# Shaping a minibinder for a Prunus disease resistance protein

The target is a CC-NBS-LRR class disease resistance protein from Prunus, or possibly one domain of it: MALSHFQHLHKLCLKGKIEKLPHVREFPPNLVKLSLIGSELQKDSIVQLERLPYLKMLVLGNQSYKWRELVSFSEGFPQLQVLHLVSLMELEEWTVEENAMMNLKHLKIEDCPRLKIPERLKLSNTVKILEVKYNPFKRWRSPEWTKASKTD

The starting design is a 78-residue minibinder: MKKIKGSVWPRKDDKGKITAVLFIYDGEYYLLKDSKDAKKVLKNYFKTDGNYDKTYKLVKKFVKNPYTLEEVEEIGKQ

Predicted starting complex, target first:
Amino acid sequence: MALSHFQHLHKLCLKGKIEKLPHVREFPPNLVKLSLIGSELQKDSIVQLERLPYLKMLVLGNQSYKWRELVSFSEGFPQLQVLHLVSLMELEEWTVEENAMMNLKHLKIEDCPRLKIPERLKLSNTVKILEVKYNPFKRWRSPEWTKASKTD
Amino acid sequence: MKKIKGSVWPRKDDKGKITAVLFIYDGEYYLLKDSKDAKKVLKNYFKTDGNYDKTYKLVKKFVKNPYTLEEVEEIGKQ
Repeated sequence: MALSHFQHLHKLCLKGKIEKLPHVREFPPNLVKLSLIGSELQKDSIVQLERLPYLKMLVLGNQSYKWRELVSFSEGFPQLQVLHLVSLMELEEWTVEENAMMNLKHLKIEDCPRLKIPERLKLSNTVKILEVKYNPFKRWRSPEWTKASKTD
Repeated sequence: MKKIKGSVWPRKDDKGKITAVLFIYDGEYYLLKDSKDAKKVLKNYFKTDGNYDKTYKLVKKFVKNPYTLEEVEEIGKQ
């Protein structure tokens, strides 16, 4: 699938299993936002995405990454500012190399119950917001448990 | 300055009394089963304007070890 002809396409959402992720040069050249929902990526496919030169926002949701381990390599995602991980039930060990995601400012993790937050991201001076959400009671309809929320 | 966010889940009985609190922070799950401790943690959360780092420090005084995901899911079945 060659999407490189769509020079004005800045946002792309791919839903469903992707048997073979396009090589980085086959993506729209000016892509800024990518959402992968249900993609069931191969373990090494993230390395290809890390080379997208202008990508500022990435969403990986609903079984897009089904592996227990993830490595974010040095120099990867050079302009990434927002990373949103949603419903990655298997992900547990996330290793972030020095100089990986150097511009990351907002990390949002939703319903990734086994995921341990990498120490490098917790100590990062550039990550301004690290949000973790998990509702363990959603499936069991336990109305006696309610989320406490601060009014703005 | 980095703001780490989590979630706080009070449990209430049929009269609205706080009986427990589940505190979720940084991928860890802390259950306060003692009503008195749960109330203190919830009060601290609001008093500190939703500050998870400060609330976490108080939680650690009451609960030394986080619960496993499996243990938390068992609570949801009850």

The site lies toward the C-terminal end of the target sequence. The binder's N-terminal segment runs beside target Leu130, and its second strand pairs with the backbone from target Glu144 to Ala148. Binder side chains gather around a largely aromatic target patch of Tyr134, Pro136, Phe137 and Trp145, while acidic ones meet the target's Arg114, Lys122, Arg139 and Lys150.

The structures and binding effects here are all computed estimates, not measurements. Each step is compared with the working design, the best one so far.

## The first two strands and the third helix

Step 1 is Lys2Trp/Leu69Glu, which in our computational screen is predicted to weaken binding. Binder Lys2 originally hydrogen-bonds to the backbone of target Leu121 and Lys122, while binder Leu69 rests against target Pro113, Arg114 and Tyr134. The variant cannot be placed reliably on the target, and neither substitution can be blamed alone. Both are dropped.

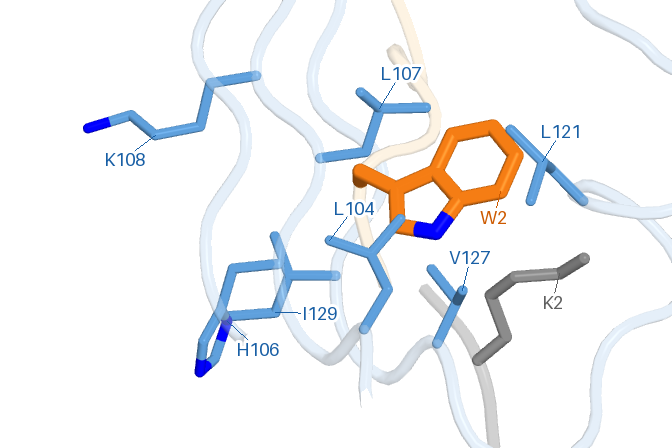
Lys2Trp overlaid on the earlier pose, with the old side chain gray, the new one orange and target residues, including Leu121, Val127 and Ile129, blue. Here and below, any dashes link polar atoms that lie close in one sampled model; the text counts only contacts that most of the models share.

In step 2, the computed verdict on Leu69Pro is essentially unchanged binding. Proline still touches target Pro113 but gives up Arg114 and Tyr134, suggesting that leucine's longer reach adds little here. The starting design stays.

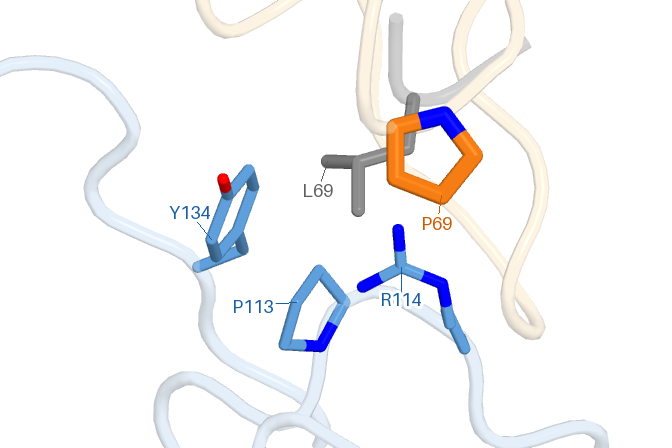
Leu69Pro beside target Pro113, Arg114 and Tyr134.

Step 3, Pro10Ala, seems to enhance predicted affinity. Alanine keeps the backbone hydrogen bond to target Thr146 and loses proline's contact with target Ala148. Nearby, binder Ser7 and Trp9 gain hydrogen bonds to the backbone of target Tyr134, and binder Lys12 gains a salt bridge to target Asp152, though binder Asp49 loses its bridge to target Lys150. Proline restricts backbone shape, so removing it may let the strand settle. Ala10 is carried forward.

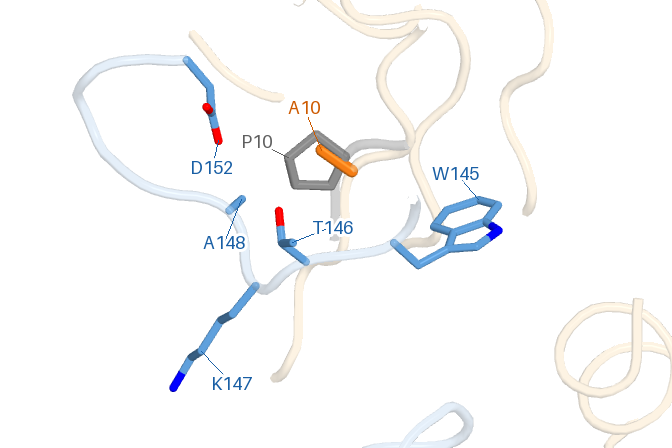
Pro10Ala alongside target Trp145, Thr146 and Ala148.

In step 4, Glu70Phe is predicted to weaken binding severely. The glutamate, on the binder's third helix, forms a salt bridge with target Arg114. Phenylalanine cannot do that, but the variant has no dependable bound structure, so it is unclear whether the lost charge or the added ring matters. Glu70 stays.

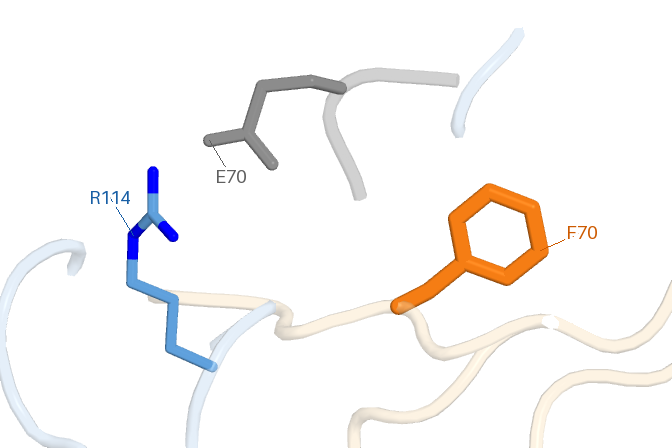
Glu70Phe overlaid on the earlier pose, near target Arg114.

The modelled verdict on step 5, Lys5His, is little change in binding. Both residues lie against target Glu131, but with histidine this binder loop position loses its backbone hydrogen bonds to target Leu130 and Val132. Those particular bonds appear dispensable. Histidine is not adopted.

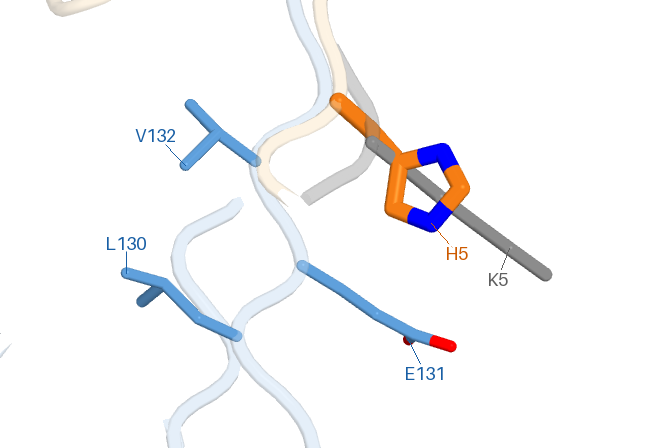
Lys5His next to target Leu130, Glu131 and Val132.

Step 6, Lys5Leu, seems to enhance modelled affinity. The same backbone bonds go, but leucine also leaves target Glu131 to nestle against Leu130 and Lys122. A nonpolar side chain plausibly suits that leucine and the hydrocarbon stem of that lysine. The binder's N-terminus rearranges too, with Lys2 now pairing with the backbone of target Lys128 and Leu130. Leu5 joins the working design.

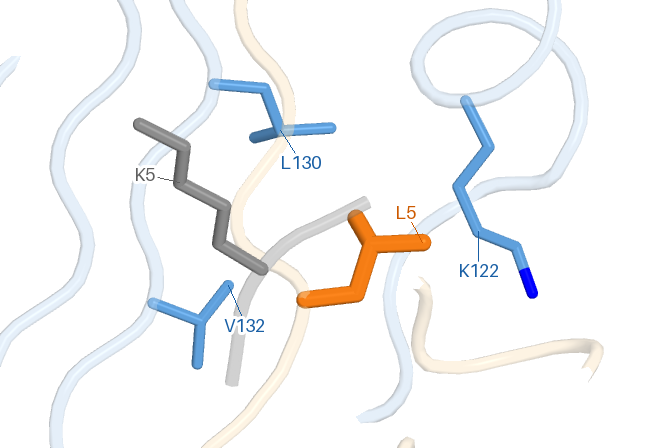
Lys5Leu with target Lys122, Leu130 and Val132, the old binder overlaid on the new pose.

## Around the target's tail and Lys122

Our screen predicts that step 7, Phe46Ile, weakens binding. From the binder's first helix, phenylalanine covers target Ala148, Ser149 and Lys150, whereas isoleucine touches Lys150 and Asp152. The broad ring may better support the target's tail where it leaves the paired strands, although contacts also shift at the binder's N-terminus. Phe46 is retained.

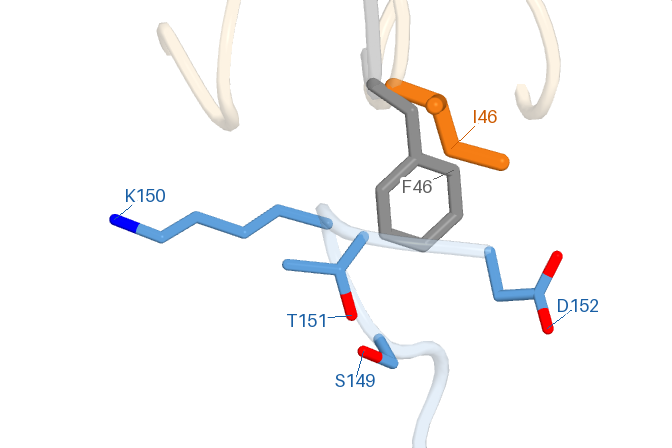
Phe46Ile with target Ser149 through Asp152, the old binder overlaid on the new pose.

For step 8, the computed verdict on Ser7Glu is improved binding. Like serine, glutamate hydrogen-bonds to the backbone of target Tyr134, but it also leans on target Lys133 and forms a salt bridge with Lys147. A negative charge near these lysines is a likely source of the gain. Glu7 is kept.

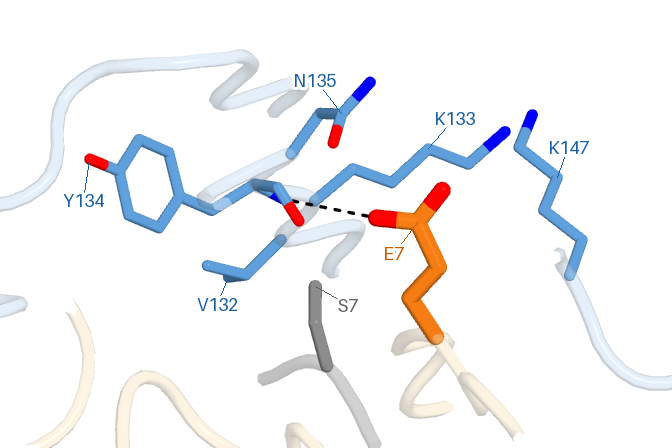
Ser7Glu among target Lys133, Tyr134 and Lys147.

Step 9, Asp26Glu, seems to diminish predicted affinity. The aspartate sits in a binder loop and forms a salt bridge with target Lys122. Glutamate still touches that lysine and reaches target Leu130, but the bridge is gone. The extra methylene probably puts the same charge in a less useful place. Asp26 stays.

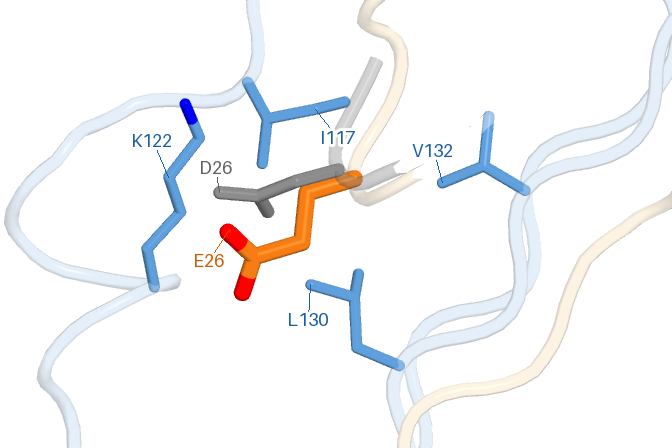
Asp26Glu near target Ile117, Lys122 and Leu130.

In step 10, Ala10Trp is predicted to weaken binding sharply. The backbone bond to target Thr146 survives, and the indole adds packing against Thr146 and Ala148. However, target Asp152 loses both its salt bridge with binder Lys12 and its contact with binder Ile18. The large ring may displace the end of the target's tail, at a cost that new contacts elsewhere do not repay. Ala10 remains.

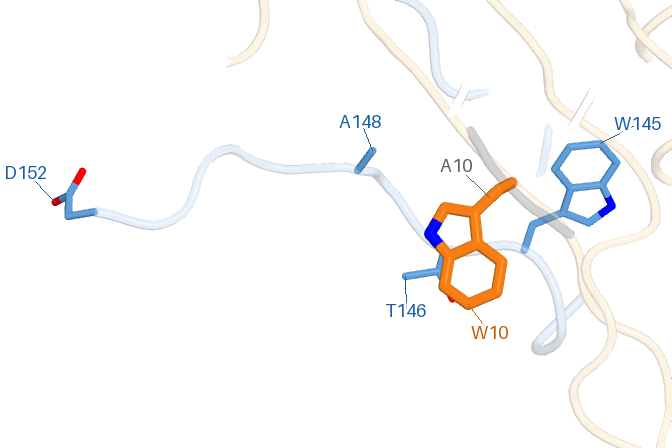
Ala10Trp with target Thr146, Ala148 and Asp152.

## The surface around target Tyr134

The predicted verdict on step 11, Tyr29His/Tyr45His, is improved binding. On the binder's fourth strand, His29 preserves tyrosine's hydrogen bond to the backbone of target Pro113 and its contact with Tyr134, and now also presses against Pro113. Binder position 45, in the first helix, has no lasting contact with the target before or after. A snugger fit for the smaller ring at 29 is plausible, but the substitutions are not tested separately, so neither can take the credit. Both are carried forward.

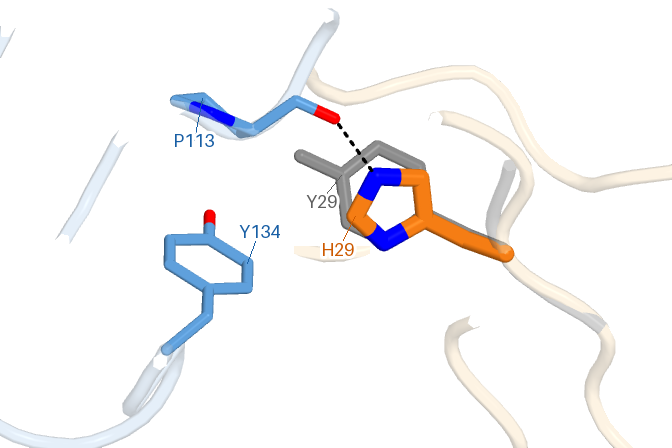
Tyr29His with target Pro113 and Tyr134, the old binder overlaid on the new pose.

Step 12, Glu7Pro, seems to diminish computed affinity greatly. Binder Glu7 touches target Lys133, bonds to the Tyr134 backbone and pairs with the charge of Lys147. No trustworthy complex emerges for the variant. Proline has neither a charge nor a backbone amide hydrogen, so it may both remove interactions and distort the second strand. Glu7 stays.

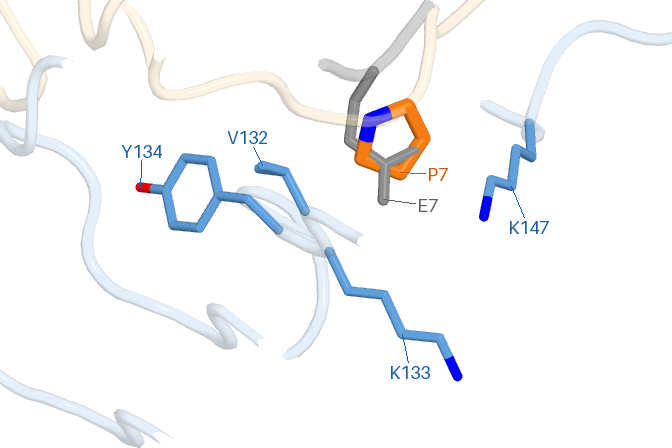
Glu7Pro overlaid on the earlier pose, with target Lys133, Tyr134 and Lys147.

In our screen, step 13, Trp9Asn, is predicted to weaken binding by a wide margin. Binder Trp9 spans two target segments, Asn135 to Phe137 and Trp145 to Lys147, and hydrogen-bonds to the backbone of target Tyr134. Asparagine retains only the contacts with Phe137 and Trp145, and binder Glu7 loses its salt bridge as well. In this design, the surrounding interface apparently cannot make up for the missing ring. Trp9 is retained.

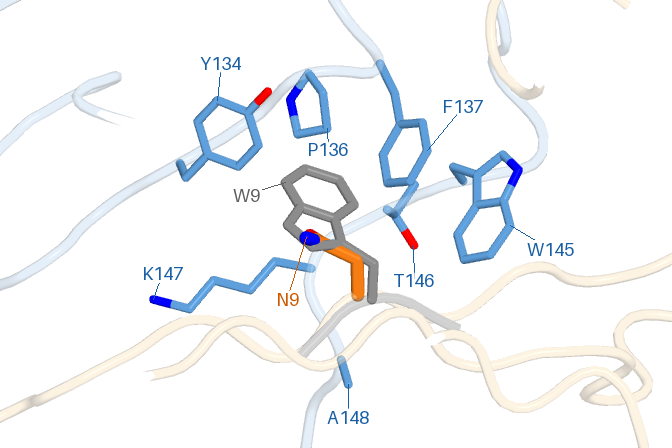
Trp9Asn among target Tyr134, Pro136, Phe137 and Trp145.

In step 14, the modelled verdict on Val21Ile/Ile24Phe is improved binding. Both positions lie on the binder's third strand. Residue 21 only grazes target Trp145 in either form. At 24, isoleucine contacts target Tyr134 and Pro136, while phenylalanine spreads across Pro113, Val132 and Tyr134. Target Tyr134 also gains packing from binder Trp9 and a hydrogen bond from binder His29. An aromatic ring could suit this largely nonpolar surface, though the result belongs to the pair. Both enter the working design.

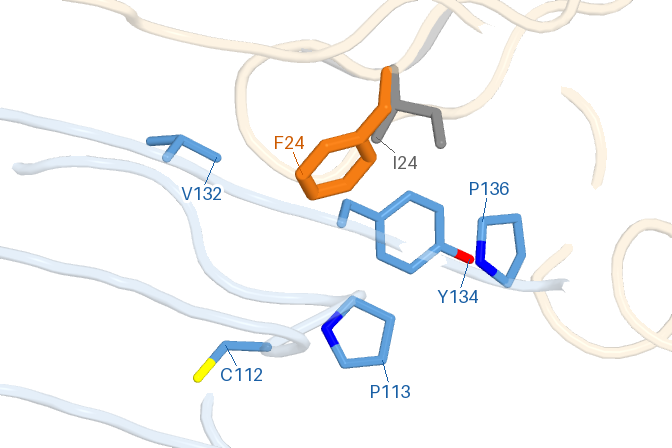
Ile24Phe with target Pro113, Val132, Tyr134 and Pro136.

Step 15 applies Trp9Asn to this updated design, where it seems to leave predicted affinity roughly intact. Much of tryptophan's packing is again lost, but asparagine now hydrogen-bonds to the backbone of target Tyr134 and Lys147 while touching Phe137 and Thr146. Those bonds, perhaps enabled by the altered third strand, may compensate. The cost of a substitution can evidently depend on the rest of the binder. With no gain, Trp9 stays.

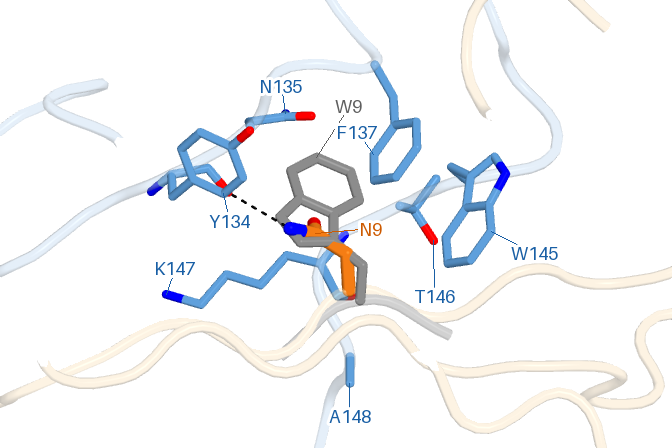
Trp9Asn beside target Tyr134, Phe137, Thr146 and Lys147.

## The flanks at target Leu130 and Arg114

In step 16, Leu5Phe is predicted to leave binding about the same. Leucine by now contacts target Ile117 and Leu130, and phenylalanine keeps both while adding Lys122. The patch appears to accept either nonpolar side chain without rewarding the extra size. Leu5 remains.

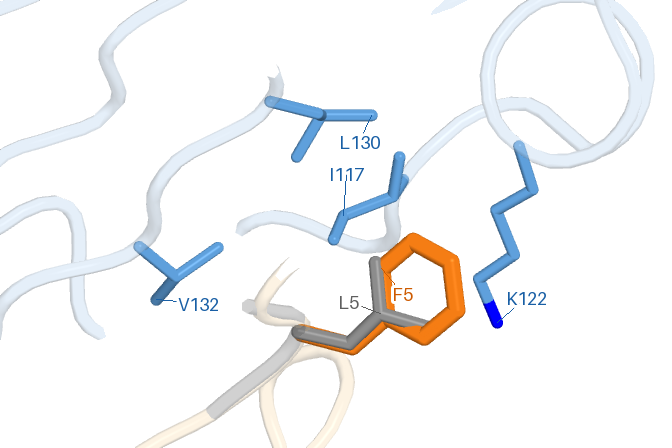
Leu5Phe near target Ile117, Lys122 and Leu130.

The computed verdict on step 17, Glu70Arg, is essentially unchanged binding. The salt bridge to target Arg114 disappears, and arginine finds no consistent partner on the target. Since even a charge reversal is tolerated here, losing that bridge is an unconvincing explanation for Glu70Phe in step 4. The ring or the earlier sequence background may be responsible, but the contacts do not say. Glu70 is kept.

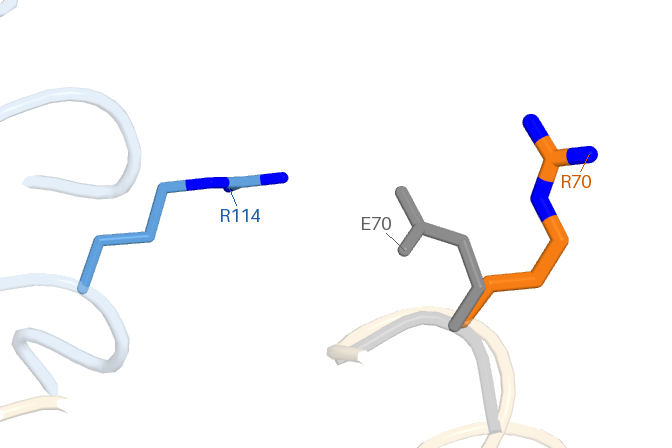
Glu70Arg with target Arg114.

## The whole interface

The best design is the one reached in step 14. It carries Lys5Leu/Ser7Glu/Pro10Ala/Val21Ile/Ile24Phe/Tyr29His/Tyr45His, has a confidently modelled interface, and is predicted to bind far better than the starting design.

Its sequence is: MKKILGEVWARKDDKGKITAILFFYDGEHYLLKDSKDAKKVLKNHFKTDGNYDKTYKLVKKFVKNPYTLEEVEEIGKQ

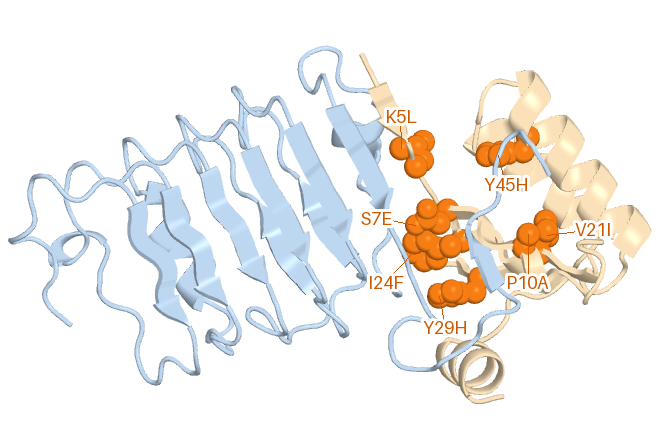
The final complex, with the target pale blue, the binder pale orange and the side chains that differ from the start as orange spheres.

What does this target want from a binder? The predictions favor backbone pairing along two stretches: binder residues 2 and 4 with target Lys128 to Val132, and binder residues 8, 10 and 12 with target Glu144 to Ala148. In that second strand, they prefer a small alanine at 10 to proline or tryptophan, and glutamate at 7, within reach of target Lys147, to serine or proline.

They also favor nonpolar cover around the strands: leucine or phenylalanine at binder position 5 against target Leu130, and phenylalanine over isoleucine at 46 against the target's tail. Binder Phe24 and His29 fit around target Pro113 and Tyr134, though each is supported only as half of a pair. Tryptophan is the safer choice at binder position 9, spanning target Phe137 and Trp145, since asparagine matches it in only one of the two backgrounds tried.

Among the other charged positions, the predictions favor the short aspartate at binder 26, which forms the bridge to target Lys122 that glutamate misses. The third helix allows some latitude, tolerating proline at 69 and arginine at 70 in the designs where they are tried, but the predictions argue against phenylalanine at 70 and against the Lys2Trp/Leu69Glu combination.